Substitutions in a nanobody designed against a Bacillota HEPN domain-containing protein

The target was a HEPN domain-containing protein from Bacillota, represented by a sequence that may be one domain of it: MEEKQGMVETEKQVDALLAEADRFLTTAEQTQDPTGVYENCRAAVGNLLLAYLLARGEVESPSADCTIKQLWAICIARDSEVLLLAENIGLFLDEAGSVATAEEAETILDAANEIWDFIFDSFPE

The site was a helical surface comprising target residues K69, Q70, W72, A73, I76, A77, R78, S80, L83, A86, E87, G90 and L93. All structures and binding effects described here were inferred by computation, and none was observed experimentally.

The binder was a nanobody, numbered sequentially along its chain rather than by an antibody scheme, with this starting sequence: QVQLVESGGGLVQAGGSLRLSCAASGFRVSSHFMYWYRQAPGKEREWVAAIDDDDDITEYADSVKGRFTISRDNAKNTVYLQMNSLKPEDTAVYYCYVVVGSSYWGQGTQVTVSA

The two are predicted to dock like this:
């Protein structure tokens, strides 16, 4: 009873995080400013990792306080297949990180989209 | 130039210990996630351990938990893998790995555990 209700709420939370990540990626694609591209992609990646862990029961609720580093550490501990993303995630682990050029911004956007594809494909249907 | 150089591998009997070193240059190990991977003959490369950049939060593959310890010495810009209670199935080439804009692998160091 309570387990089934908890599953429905979790699915809604996951869907909301994915929708937010999609909005961030869309904004990054439309942004001319390399700093803006980085900031939006970083926000999307945080939402994607949180959605991944929430769906797997590895966190109990969405939390705005978790850093990408913290989420990544939990992902590695629970599912080593995520290490296929290590190169892509590595671009977002430096909290003081920034991008200055359009070429760097394109690399960042490509990495965030690859993370999206992996995470989105990891959900059933 | 980012470079990673592993050392400390060798032949050891089951139940023994080894400490691997990964000497880094071109970046600060204190500022990046660092990883150990290994590849056994005929198998795919698999993750072994990770350490984060500042808080020394460590994670391990299930097969090595409780036996292996990843650590670092920021003054020497070096990451270590202490391997205790070694088993024949730990036989592999061990690689250090980092992402600093791009992926960088060391050349690897052979660990052989005899029965």

In the starting model, binder F33 in CDR1 lay against target K69, W72, A73 and L93, while binder Y35 hydrogen-bonded to target W72 and touched L83. The nanobody's framework residue W47 covered target I76, S80 and L83. CDR2 reached target K69 and A77, and CDR3 reached E87 and G90. Every substitution below was made in the binder, and each variant was built on and compared with the incumbent, the best design up to that point.

The first variant combined Y35D, D53Q and S103R and was a poorer predicted binder than the starting design. Besides Y35, it replaced the CDR2 aspartate that formed a salt bridge with target K69 and the CDR3 serine that hydrogen-bonded to target E87. The variant could not be placed reliably on the target, and the loss could not be assigned to any one substitution.

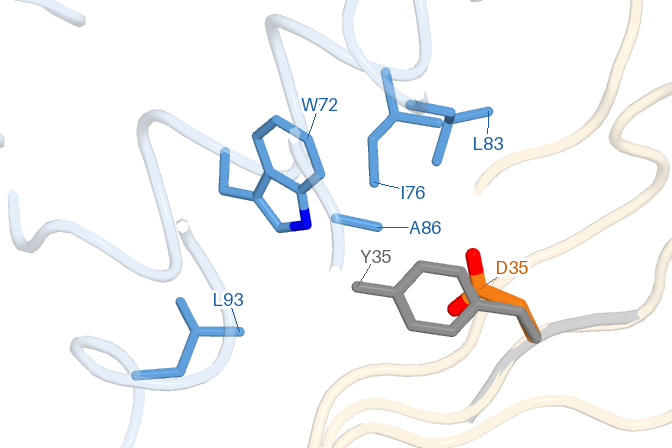
Y35D is laid onto the earlier pose near target W72, I76 and L83, with the old side chain gray, the new one orange and target residues blue. Only one of the repeated predictions is pictured each time, with dashes for its possible hydrogen bonds; the discussion ignores those that don't recur across predictions.

D53V alone was also expected to give a weaker binder. Valine has no charge with which to replace the aspartate's salt bridge to target K69. Losing that pairing may have contributed, although no dependable model showed what the valine did instead.

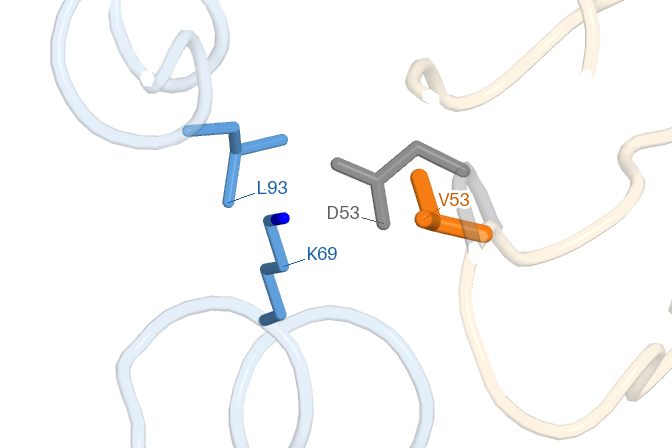
D53V is shown with target K69 and L93.

E59Y, in CDR2, produced a poorer predicted binder. The glutamate had rested against target A77, whereas the tyrosine variant had no well-defined binding position. A rigid aromatic ring may have been hard to accommodate so close to the target helix.

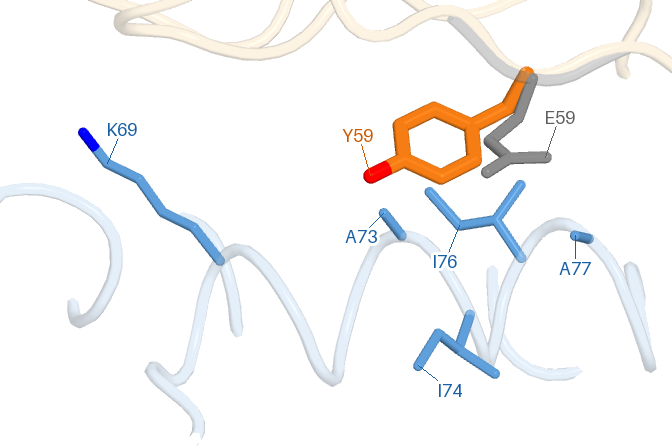
E59Y is laid onto the earlier pose beside target A73, I76 and A77.

With D55G, also in CDR2, the nanobody was a better predicted binder, and this variant became the incumbent. Neither the aspartate nor the glycine made a steady contact with the target, so contacts did not explain the gain. Glycine may have eased a turn in the loop or reduced repulsion within its run of aspartates.

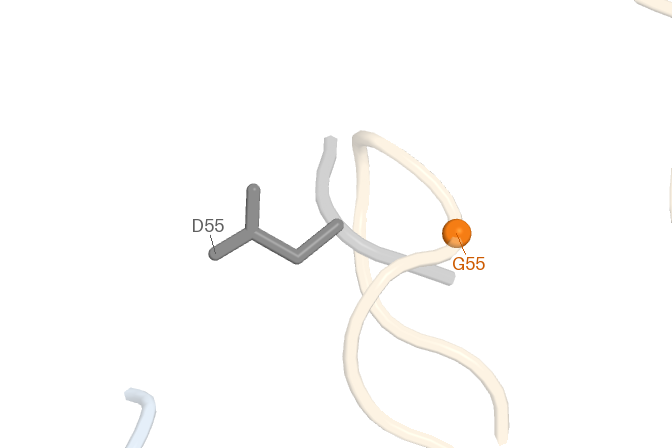
D55G is shown with no target residue close enough to be drawn.

The Y35I variant was expected to be a much weaker binder than the new incumbent. The tyrosine had both hydrogen-bonded to target W72 and lain against L83, and no reliable complex was obtained without it. Isoleucine is hydrophobic but shorter and has no hydroxyl, which suggested that nonpolar character alone was insufficient here.

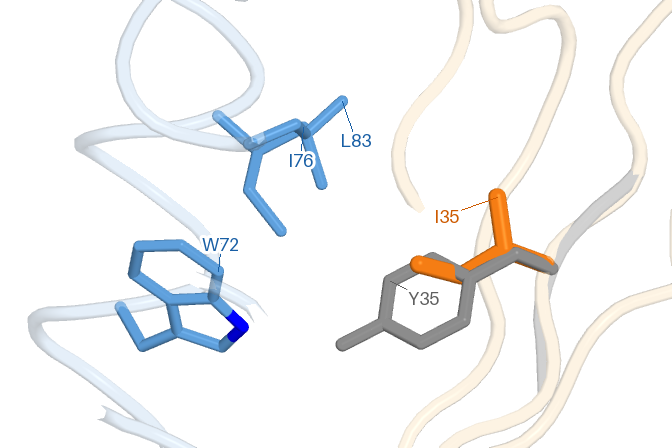
Y35I is laid onto the earlier pose with target W72, I76 and L83.

Together, F33Y, D53G and G55E made a poorer predicted binder. Y33 kept the phenylalanine's contacts with target K69, W72 and L93 and added a hydrogen bond to the K69 backbone. However, G53 only grazed K69 where the aspartate had formed a salt bridge, and E55 made only marginal contact with target Q70. The lost salt bridge or the return of an acidic side chain at position 55 may have outweighed the new bond, but the effects were not separated.

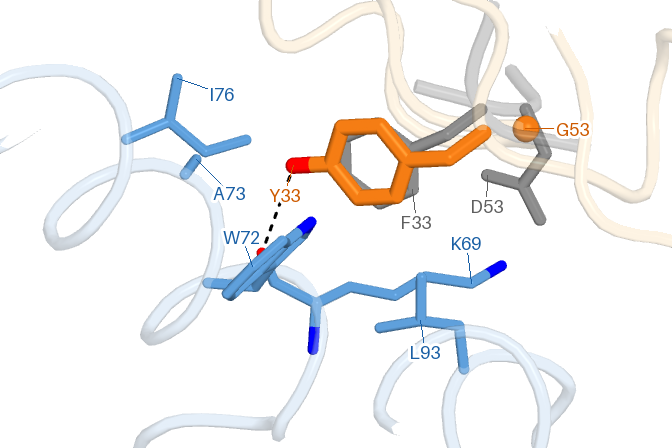
F33Y and D53G are shown with target K69, W72 and L93.

I57K, in CDR2, gave a much poorer predicted binder. The isoleucine had lain against target Q70, and the lysine variant's placement was uncertain. One plausible reason was that the substitution exchanged a compact nonpolar surface for a positive charge near target K69.

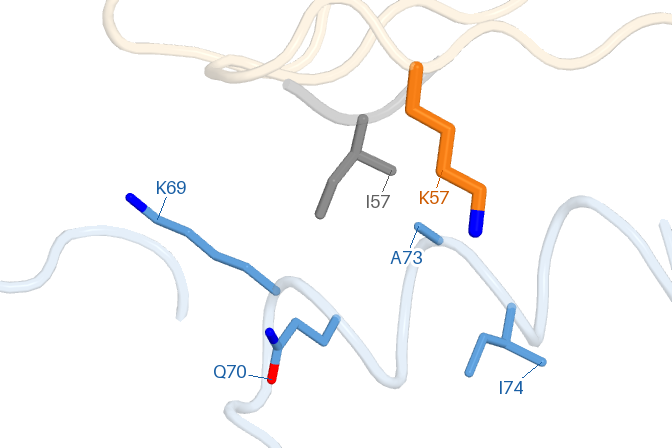
I57K is shown with target K69, Q70 and A73.

A much weaker binder was also expected from F33Q. The phenyl ring had packed among target K69, W72 and L93, and the variant yielded no trustworthy pose. A flexible, polar glutamine was probably a poor match for the nonpolar parts of those side chains.

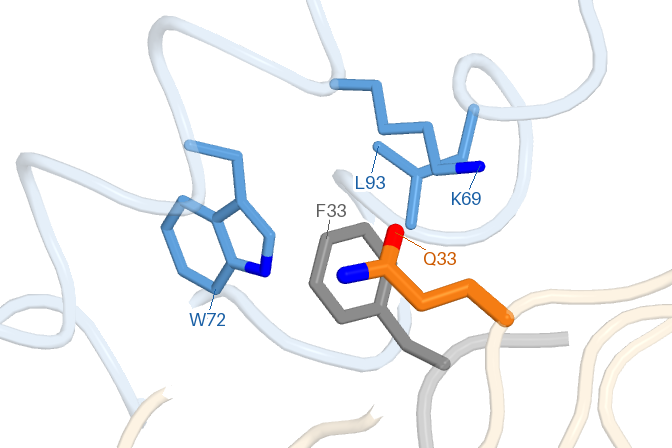
F33Q is shown with target K69, W72 and L93.

The charge reversal E59K left the nanobody a much poorer predicted binder, with no convincing bound arrangement. In the incumbent, the glutamate touched target A73 and A77 without forming a salt bridge, so its contacts did not readily explain the size of the loss. Taken with E59Y, the result suggested that glutamate's size or charge suited this position better than either larger replacement.

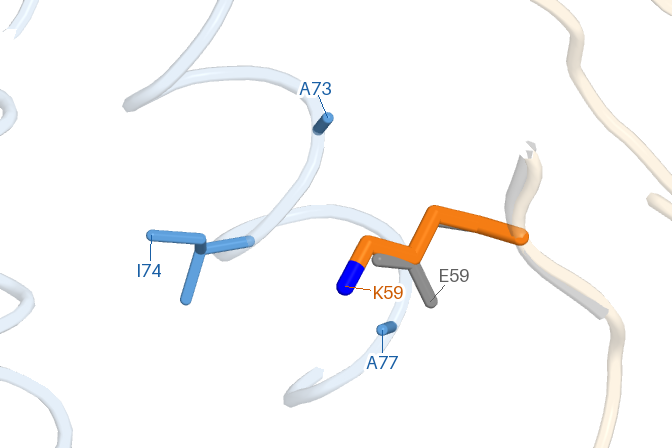
E59K is shown with target A73, I74 and A77.

The variant carrying F33Y, Y35W and D52Q was expected to be a much weaker binder. It altered both CDR1 rings that met target W72 and removed a salt bridge between binder D52, in CDR2, and target K69. Its own contacts could not be established. Crowding by the tryptophan and loss of the charge pair were both possible causes.

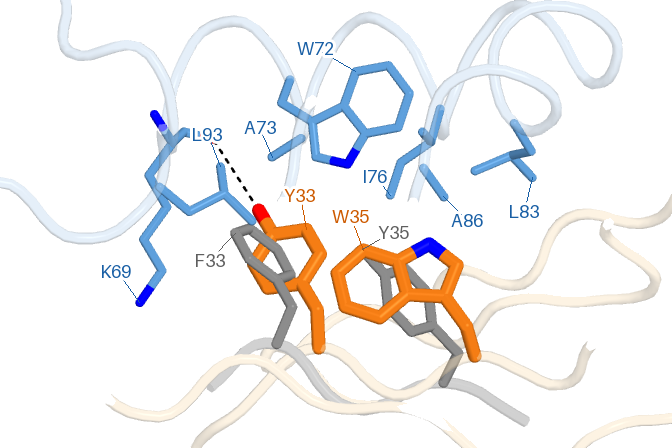
F33Y and Y35W are shown with target K69, W72, L83 and L93.

D53E resulted in a poorer predicted binder. The glutamate kept the salt bridge to target K69 and also packed against that residue, so the contacts offered no clear reason for the decline. Negative charge alone was apparently not enough at position 53, where the shorter aspartate may have fitted the loop geometry better.

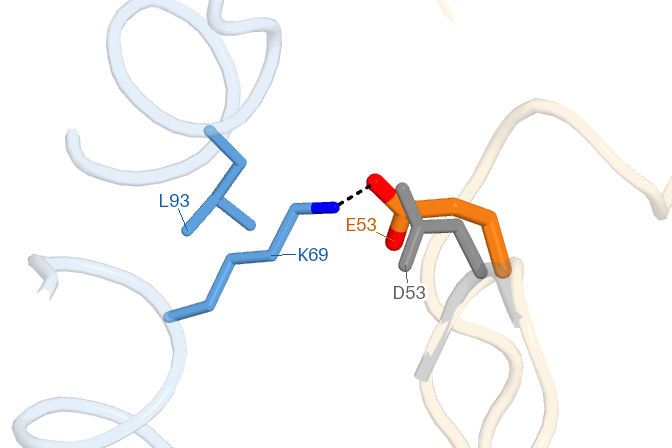
D53E is shown with target K69 and L93.

Combining F33L with the CDR3 substitutions S102T and S103T gave a much poorer predicted binder that could not be positioned with confidence. Binder S102 had only brushed target E87, but S103 had packed against it and made both backbone and side-chain hydrogen bonds to it. Threonine's extra methyl group may have disturbed that arrangement, or leucine may have covered target W72 and L93 less well than the phenyl ring.

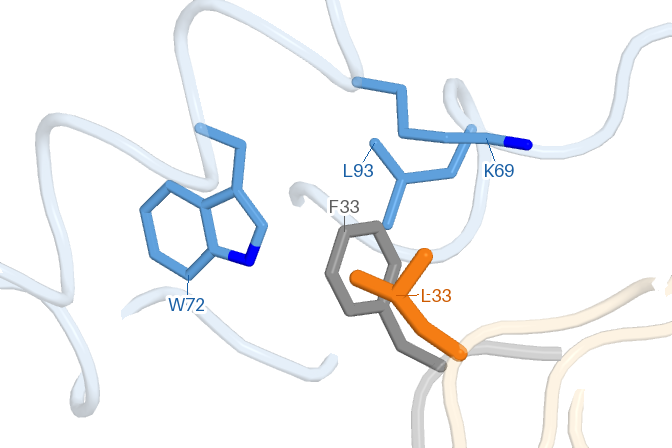
F33L is shown with target K69, W72 and L93.

I57T, V99T and S102N were jointly expected to make a much weaker binder. The two threonines put hydroxyl groups where nonpolar side chains had met the target, at Q70 for binder I57 and at A86 and E87 for binder V99 in CDR3. The asparagine replaced a serine that had little contact with the target. With no reliable model of the complex, the responsible substitution remained unidentified.

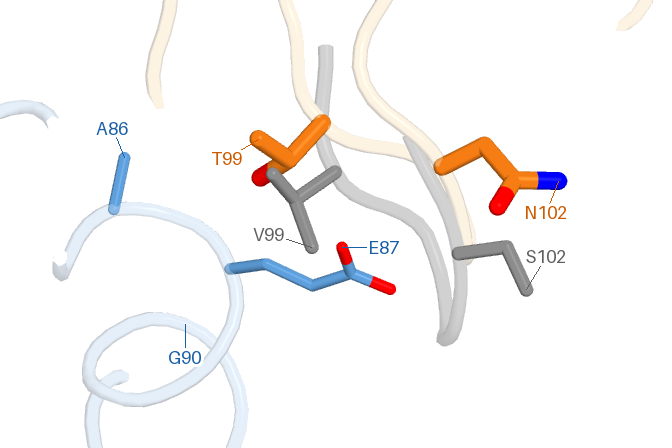
V99T and S102N are shown with target A86, E87 and G90.

The combination of H32Y, D54E and V99T was a better predicted binder, and all three substitutions passed into the incumbent. Position 32, in CDR1, had no steady target contact before or after. In CDR2, the salt bridge from D54 to target K69 gave way to a glancing contact from E54, while T99 lay against target A86 and E87 as the valine had. These contacts did not account for the gain, and no single substitution could be credited. The result did show that threonine was tolerated at position 99 in this setting.

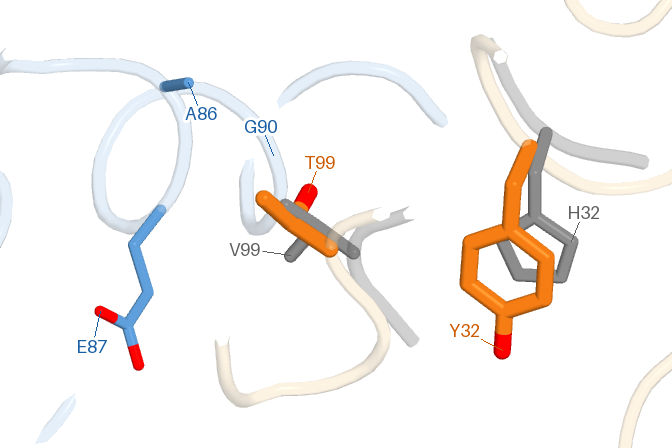
V99T and H32Y are shown with target A86, E87 and G90.

A50L, in CDR2, was expected to make a stronger binder and was carried forward. The alanine had made no steady contact, whereas the leucine reached target A73 and I76. The longer hydrophobic side chain probably filled unused space over this nonpolar part of the helix. Elsewhere, binder S103 regained a backbone hydrogen bond to target E87 that had been present in an earlier incumbent.

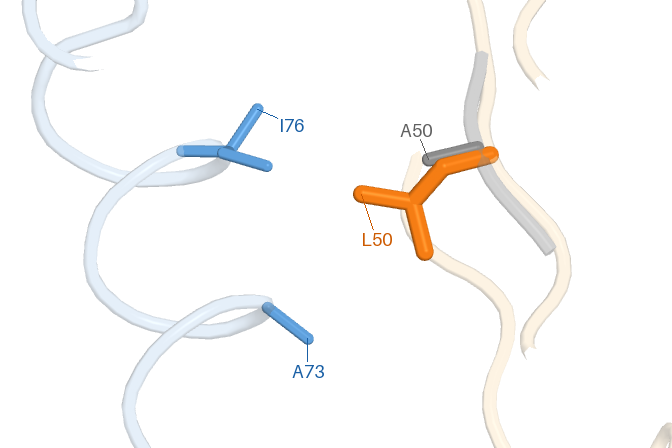
A50L is shown with target A73 and I76.

Against that incumbent, the variant with Y35G, L50V and S102D was a much poorer predicted binder and had no well-supported pose. Glycine removed the side chain that met target W72 and L83, valine shortened the one that reached A73 and I76, and aspartate introduced a negative charge near target E87. Any of these could have contributed.

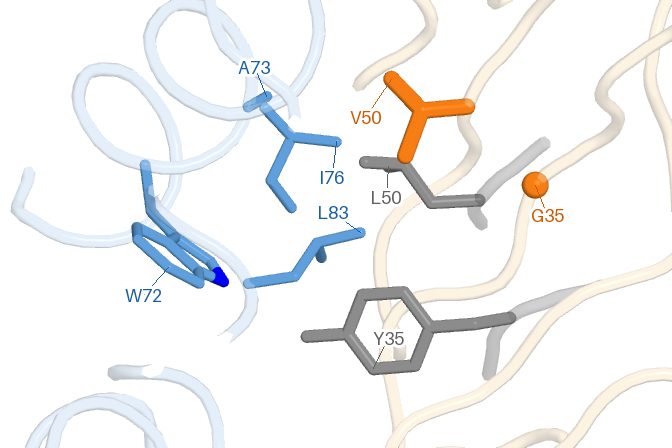
L50V and Y35G are shown with target W72, A73, I76 and L83.

T99N alone was expected to yield a much weaker binder. The threonine had sat against target A86 and E87, and the asparagine's contacts could not be determined. Valine and threonine had both served at this position and both branch at the beta carbon, so their shared compact shape may have mattered more than polarity.

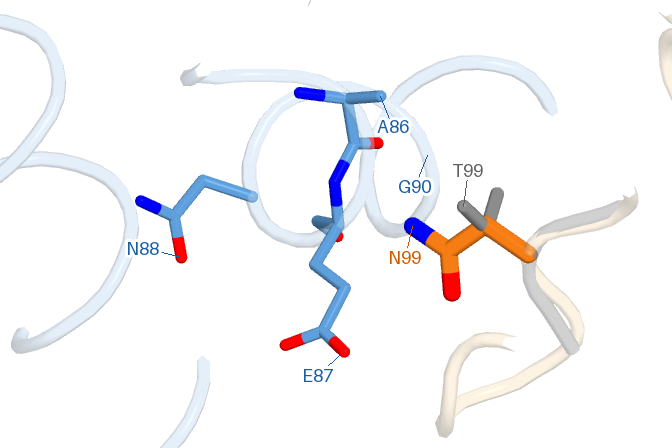
T99N is laid onto the earlier pose near target A86, E87 and G90.

S103Y likewise made a much poorer predicted binder, for which no credible complex emerged. The serine had fitted closely against target E87, bonding through both backbone and side chain. Tyrosine also carries a hydroxyl, but at the far end of a bulky ring, where it probably could not reproduce that geometry.

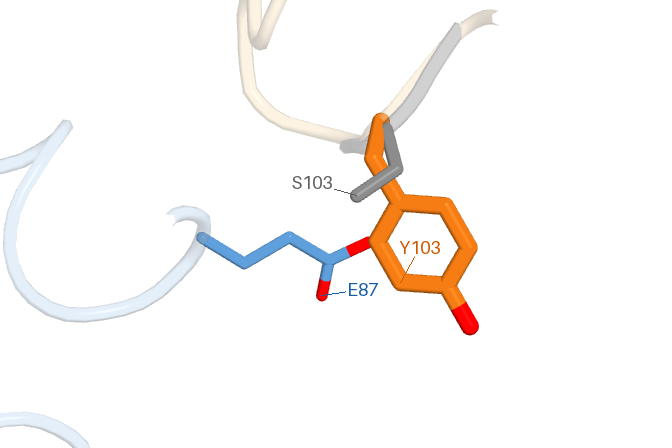
S103Y is laid onto the earlier pose beside target E87.

With F33Y, E54G and I57K, the nanobody was expected to be a much weaker binder. In the incumbent, F33 met target K69, W72 and L93, E54 by now formed a salt bridge with K69, and I57 lay against K69 and Q70. The variant was modelled in a different pose, with Y33 against target A16 and E20 and making a backbone hydrogen bond to E20, while G54 and K57 had no steady contacts. Removing an acid and adding a base near target K69 may have disfavored the original site, although the substitutions were not separated on this incumbent.

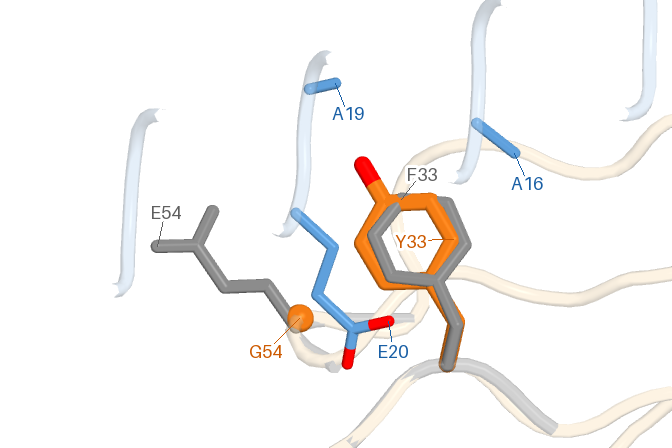
F33Y and E54G are shown near target A16, A19 and E20, with the old binder laid onto the new pose.

The best design overall was therefore the incumbent established by A50L, which carried H32Y, A50L, D54E, D55G and V99T. It was a much better predicted binder than the starting nanobody, and its interface was modelled with confidence. Its sequence was: QVQLVESGGGLVQAGGSLRLSCAASGFRVSSYFMYWYRQAPGKEREWVALIDDEGDITEYADSVKGRFTISRDNAKNTVYLQMNSLKPEDTAVYYCYVTVGSSYWGQGTQVTVSA

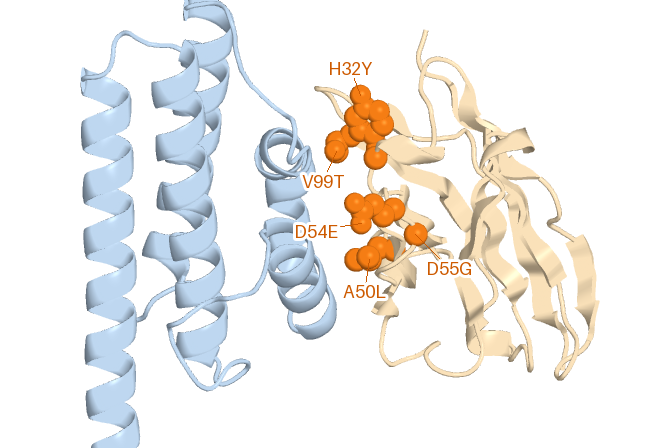
The whole final complex is shown with the target pale blue, the binder pale orange and the side chains that differ from the start as orange spheres.

Taken together, the predictions favored an aromatic and hydrophobic center on the binder. F33 covered target K69, W72 and L93, Y35 hydrogen-bonded to W72 and touched L83, and L50 added packing on A73 and I76. Binder W47, Y37 and Y97 extended this surface over target I76, A77, S80, L83 and A86, but were never varied. Nor was binder K65, which lay near the like charge of target R78.

Around that center, the predictions favored acidic CDR2 side chains facing target K69, specifically aspartate at position 53, with E54 as a further partner. They also favored glycine at the non-contacting position 55, isoleucine at 57 against target K69 and Q70, and glutamate at 59 against A73 and A77. In CDR3, the preferred side chains were a small beta-branched residue at 99, against target A86 and E87, and a serine at 103 to hydrogen-bond with E87. The changes to avoid, on this computed evidence, were loss of the aromatic ring at 33, replacement of Y35 or D53, lysine at 57 or 59, asparagine at 99, and a bulky tyrosine at 59 or 103.